The target was a VRR-NUC domain-containing protein from Spirochaetia: MEASFEGFTEEQKEEYKRCARLVHQAFLRAEPISGGFRLYLNAGRPSTDAPVSQVDGRTDFLLTKQDLQSFARLEMKACPFLTLTPAEKQETLILDMVESPEAQGFLQSHLKSYGYL

The starting binder was a nanobody, numbered here sequentially along its chain: ELQLVESGGGLVQAGGSLTVSCAASGFRFRLFEMGWSRQAPGKERELVAGITGDDSTNYADTVKGRFTISRDNAKNTLYLQMNSLKPEDTAMYYCARIVTDVFDPSKESFYWGQGTQVTVSG

Every structure and binding outcome that follows came from prediction, and none was measured.

With the first swap, V99T, predicted binding deteriorated relative to the parent, our starting nanobody. Val99, in the binder's CDR3 loop, had rested against His24 and Gln25 on a target helix. The mutant could not be placed reliably, but threonine is about the size of valine, so the added polarity was the likely problem.

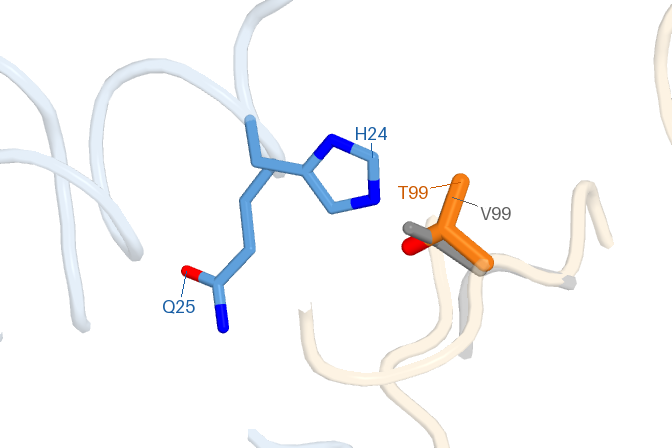
V99T is shown beside target His24 and Gln25, with the old side chain gray, the new one orange and target residues blue. In every panel, a dashed line is a polar contact in that particular model; the text follows the consensus of the predictions, so the two can differ.

Carrying S109L, the binder was predicted to bind far worse than the parent. Ser109 in CDR3 had made a hydrogen bond to the target's Gln25. No dependable structure emerged, but leucine has no hydroxyl to offer and needs more room.

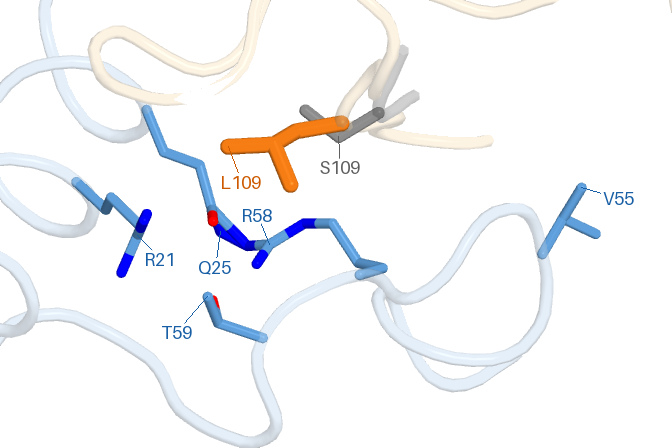
S109L is shown with target Arg21, Gln25, Val55, Arg58 and Thr59.

Introducing V99Y lowered predicted binding sharply and left the binding mode uncertain. Valine had fitted against the target's His24 and Gln25, and a tyrosine ring was probably too large for that space.

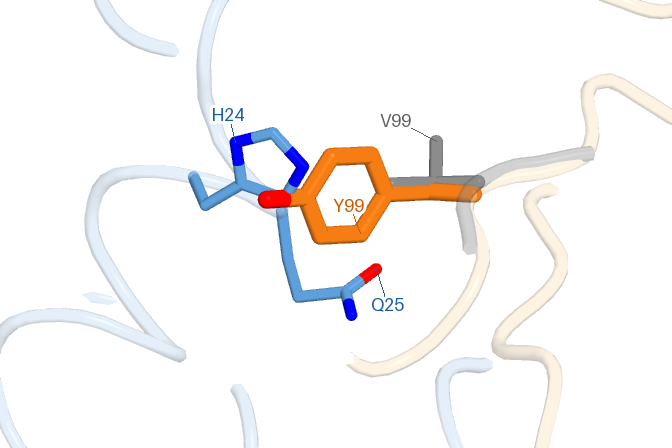
V99Y is laid onto the parent's pose beside target His24 and Gln25.

For R97W, the computed verdict was a severely impaired binder. Arg97 in CDR3 had formed hydrogen bonds to the target backbone at Gln25 and Phe27. The mutant had no trustworthy placement, and a rigid indole presumably could not reproduce arginine's reach and array of donors.

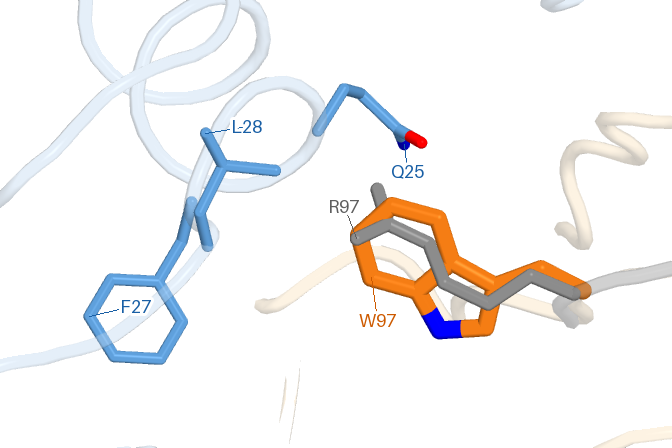
R97W is laid onto the parent's pose beside target Gln25, Phe27 and Leu28.

With F103T, predicted binding fell far below the parent's. Phe103 in CDR3 had lain across Lys17, Ala20 and Arg21 of the target helix. Lysine and arginine have long hydrocarbon stems that a ring can cover. Small, polar threonine probably could not do that, although its position was unresolved.

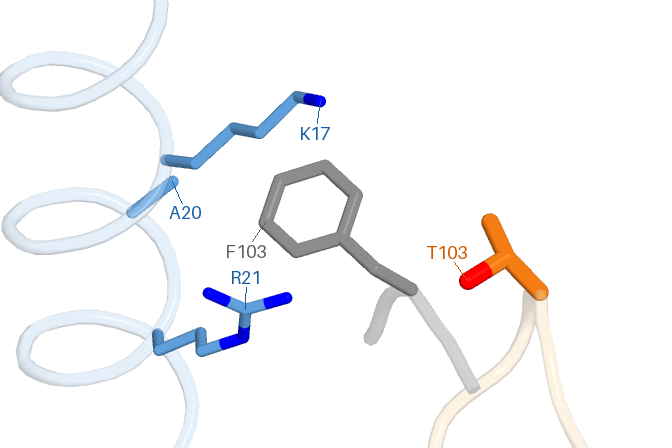
F103T is overlaid on the parent's pose near target Lys17, Ala20 and Arg21.

The mutant carrying S109Q was expected to bind much more weakly, and it gave no reliable complex. Glutamine can form hydrogen bonds, yet it did not stand in for serine beside the target's Gln25. Together with the leucine result, this suggested that small size mattered here.

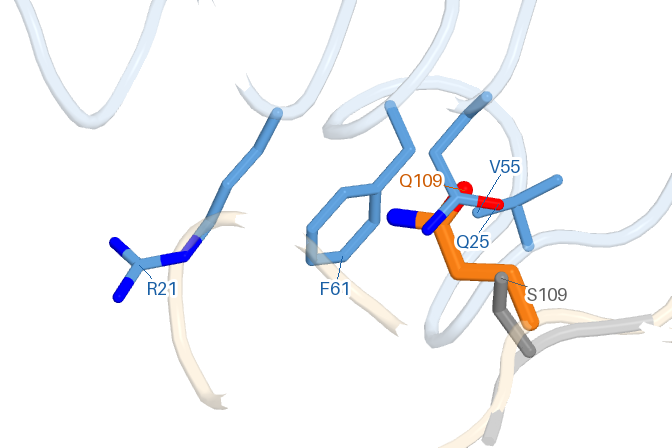
S109Q is overlaid on the parent's pose near target Arg21, Gln25, Val55 and Phe61.

Introducing Y111I in CDR3 lowered predicted binding. Tyr111 had only grazed the target's Asn42, and the mutant's arrangement was uncertain, so the contacts did not explain the loss.

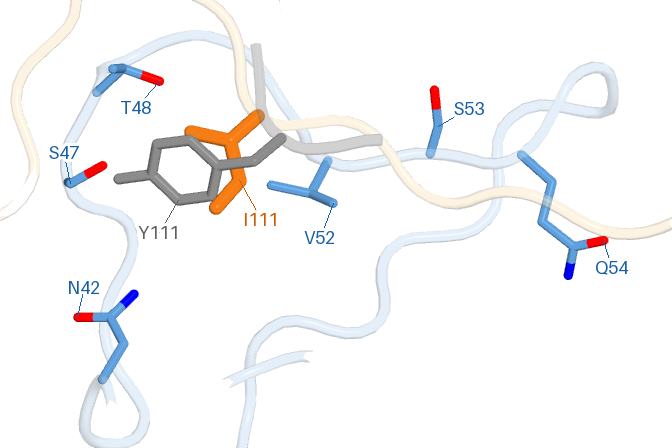
Y111I is shown with target residues including Asn42, Val52, Ser53 and Gln54.

For R97K, the prediction was an impaired binder, with no well-defined complex. Lysine kept the positive charge, so charge alone seemed insufficient. Bonding to the target backbone at Gln25 and Phe27 probably depended on arginine's flat guanidinium group, which donates in several directions.

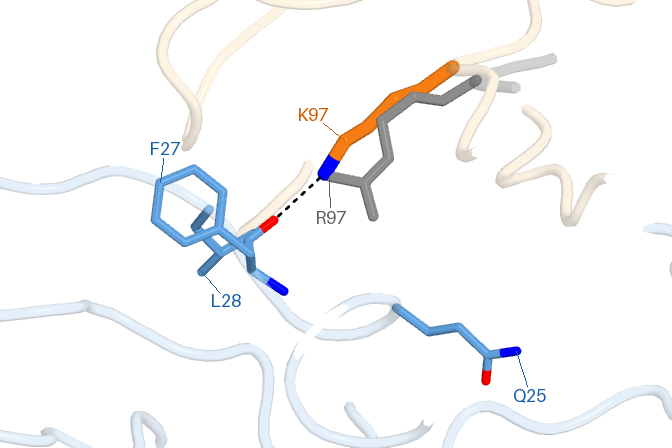
R97K is shown with target Gln25, Phe27 and Leu28.

With Y111L, modelled binding deteriorated greatly. Again there was no secure placement, and tyrosine's faint contact with target Asn42 offered little explanation. The tyrosine may instead have supported the shape of CDR3.

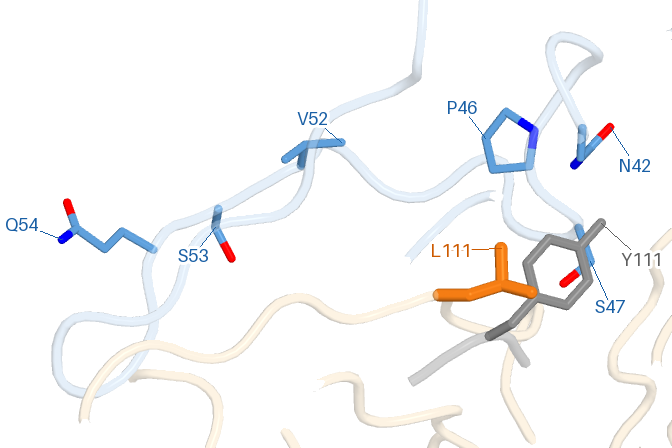
Y111L appears among target residues including Asn42, Pro46 and Val52.

Carrying both F103L and E108Y in CDR3, the binder was predicted to bind far worse. Phe103 had covered the target's Lys17, Ala20 and Arg21, while Glu108 had only brushed its Asp56. Losing the ring was a plausible cause, but neither swap was tested alone and the new contacts were unclear.

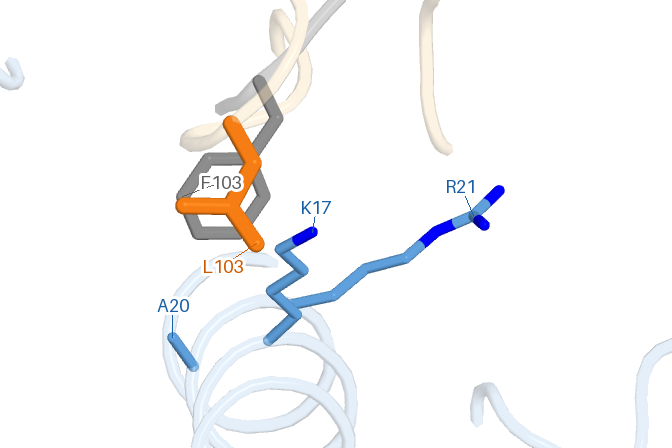
F103L is shown with target Lys17, Ala20 and Arg21.

Introducing V102E cut predicted binding steeply, leaving no credible pose. Val102 in CDR3 had nestled against the target's Arg21, His24 and Tyr114. A nearby arginine might seem to invite glutamate, but partly burying a carboxylate probably cost more than any charge pairing returned.

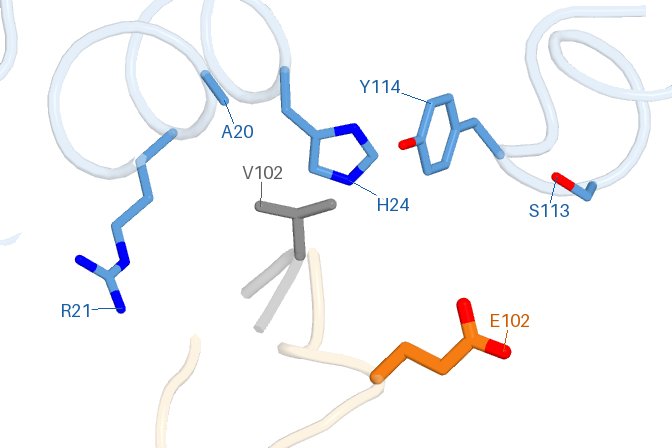
V102E is laid onto the parent's pose near target residues including Arg21, His24 and Tyr114.

For F110N with Y111W, the computed verdict was a much poorer binder. In the parent's CDR3, Phe110 had made no lasting target contact and Tyr111 had hardly reached target Asn42. Those contacts did not account for the result, and the mutant's structure was too uncertain to help.

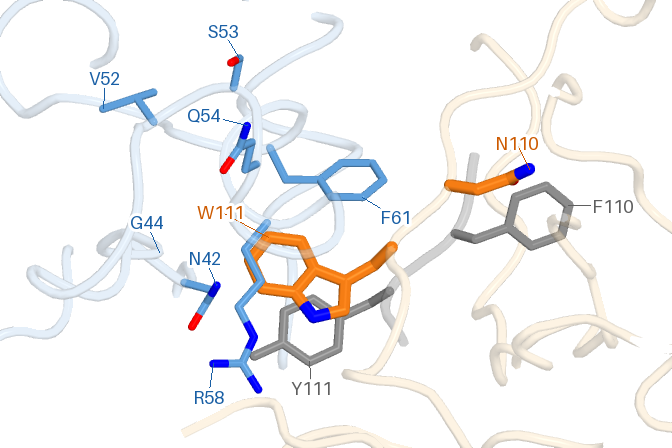
F110N and Y111W are shown with target residues including Asn42, Val52, Arg58 and Phe61.

With V102T and F103Q together, predicted binding dropped far below the parent's, and no convincing complex formed. Both swaps put polar groups where nonpolar side chains had covered the target helix from Lys17 to His24. That probably weakened the packing, though their shares could not be separated.

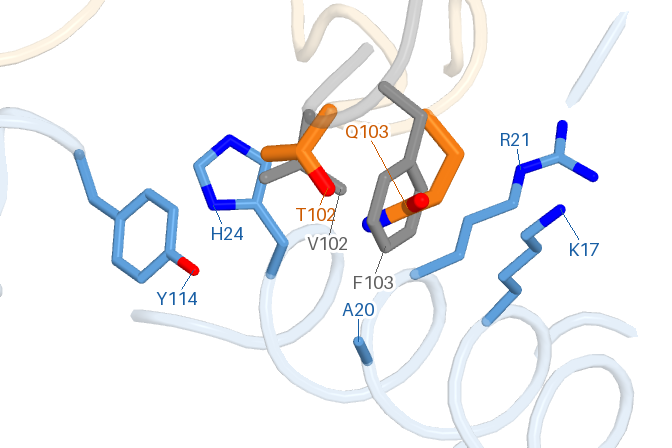
V102T and F103Q are shown with target Lys17, Ala20, Arg21, His24 and Tyr114.

Carrying R28T in CDR1 and E108R in CDR3, the binder was predicted to bind better, and it became the parent. Thr28 gave up arginine's packing against target Arg29 but kept the main-chain hydrogen bond to target Leu28. Position 108 traded a light touch on target Asp56 for one on Val55. The pose also shifted, bringing the binder's Leu31 against target Leu117. Each swap removed a like-charge pairing, which may have helped, but neither could be credited alone.

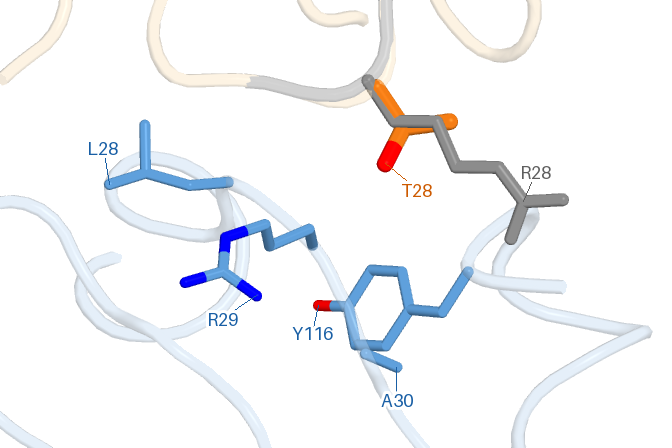
R28T is shown with target Leu28, Arg29, Ala30 and Tyr116.

Introducing G53K in CDR2 raised predicted binding over this new parent, and the swap was kept. Gly53 had no consistent contact with the target, and Lys53 only skimmed its Gly115. So marginal a contact left the gain largely unexplained.

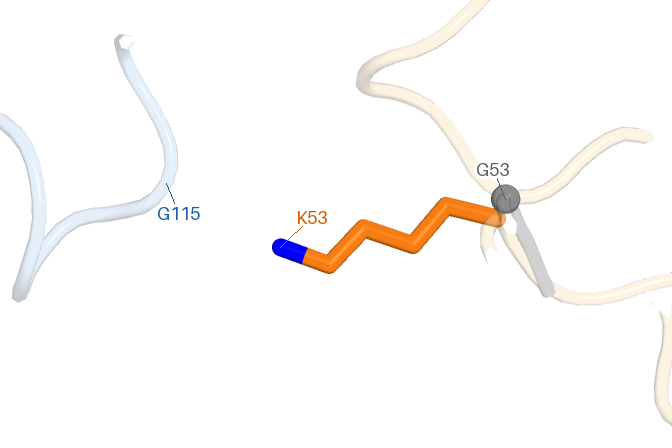
G53K is shown beside target Gly115.

For L31I with R97Y, the prediction was a heavily impaired binder that could not be positioned with confidence. Leu31 in CDR1 had leaned on the target's Tyr116 and Leu117, and Arg97 had bonded to its backbone at Gln25 and Phe27. Earlier swaps made the loss of arginine a likely contributor, while isoleucine's effect remained unknown.

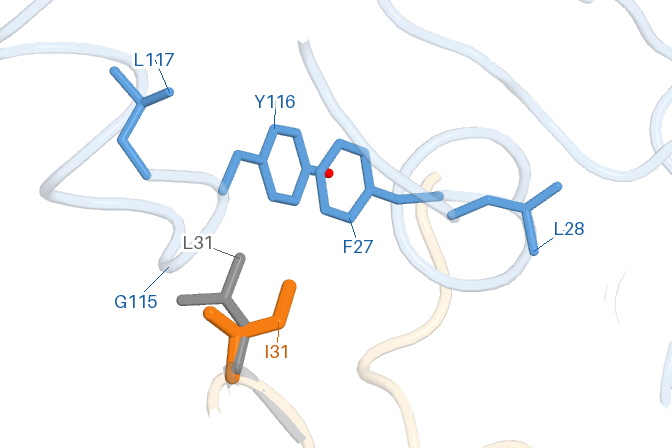
L31I is overlaid on the parent's pose near target residues including Phe27, Tyr116 and Leu117.

With V102P, predicted binding improved, and this mutant became the parent. Pro102 still sat against the target's Arg21 and His24, although valine's contact with target Tyr114 was gone. The contacts alone did not explain the gain. Proline is compact and nonpolar, and it may have stiffened CDR3 in a suitable shape.

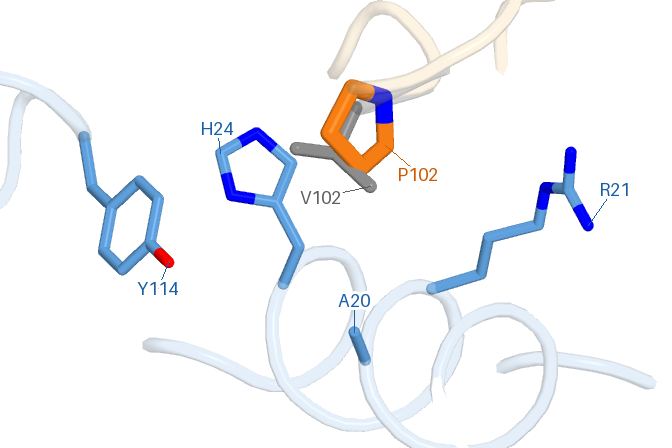
V102P is shown with target Ala20, Arg21, His24 and Tyr114.

Carrying L31V and P102T, the binder was expected to bind far worse than the parent, and neither swap was kept. The shorter Val31 met target Gly115 in place of Tyr116 and Leu117. Thr102 only brushed target His24 and Tyr114, whereas proline had packed against Arg21 and His24. The binder's Phe103 also lost its contact with Arg21. Packing seemed to loosen in both loops, so either swap could have contributed.

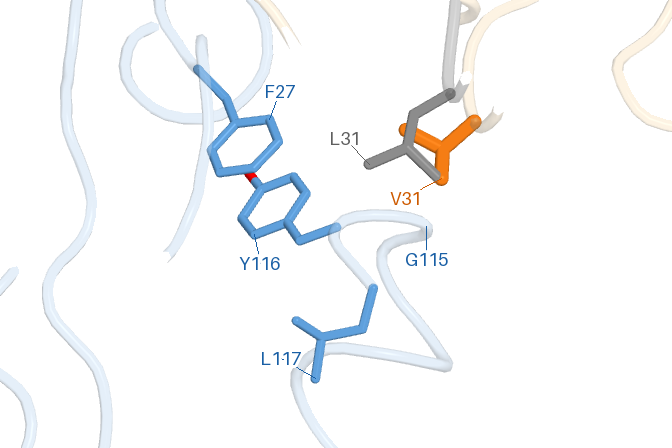
L31V is shown with target Phe27, Gly115, Tyr116 and Leu117.

The highest-ranked design of the series combined R28T, G53K, V102P and E108R: ELQLVESGGGLVQAGGSLTVSCAASGFTFRLFEMGWSRQAPGKERELVAGITKDDSTNYADTVKGRFTISRDNAKNTLYLQMNSLKPEDTAMYYCARIVTDPFDPSKRSFYWGQGTQVTVSG

Its predicted binding was far better than the starting nanobody's, and its interface was modelled with moderate confidence.

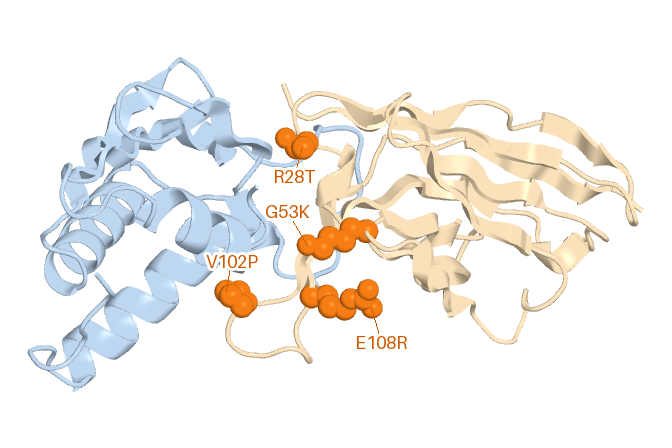
The whole final complex shows the target in pale blue, the binder in pale orange and the side chains changed from the start as orange spheres.

So what did this target want from a binder? Along its helix, the predictions favored nonpolar cover from CDR3: valine at 99, a compact residue at 102 with proline the best tried, and phenylalanine at 103. Beside these, the binder's Asp101 formed a salt bridge with target Arg21. They also favored arginine at 97 for bonding to the target backbone.

In CDR1, Thr28 paired its backbone with that of target Leu28, and Leu31 reached target Tyr116 and Leu117. The binder's Leu2 and Phe27 covered target Leu28, and its Phe32 met the target's own Phe27, though these were never varied. The predictions also preferred Lys53, Thr28 together with Arg108, and keeping Ser109 and Tyr111, even though neither of those last two was a prominent contact in the final model.

The changes they disfavored were polar or charged side chains at the packing positions of CDR3, extra bulk at 99 or 109, aliphatic replacements for Tyr111, and giving up Arg97, even for another positive charge.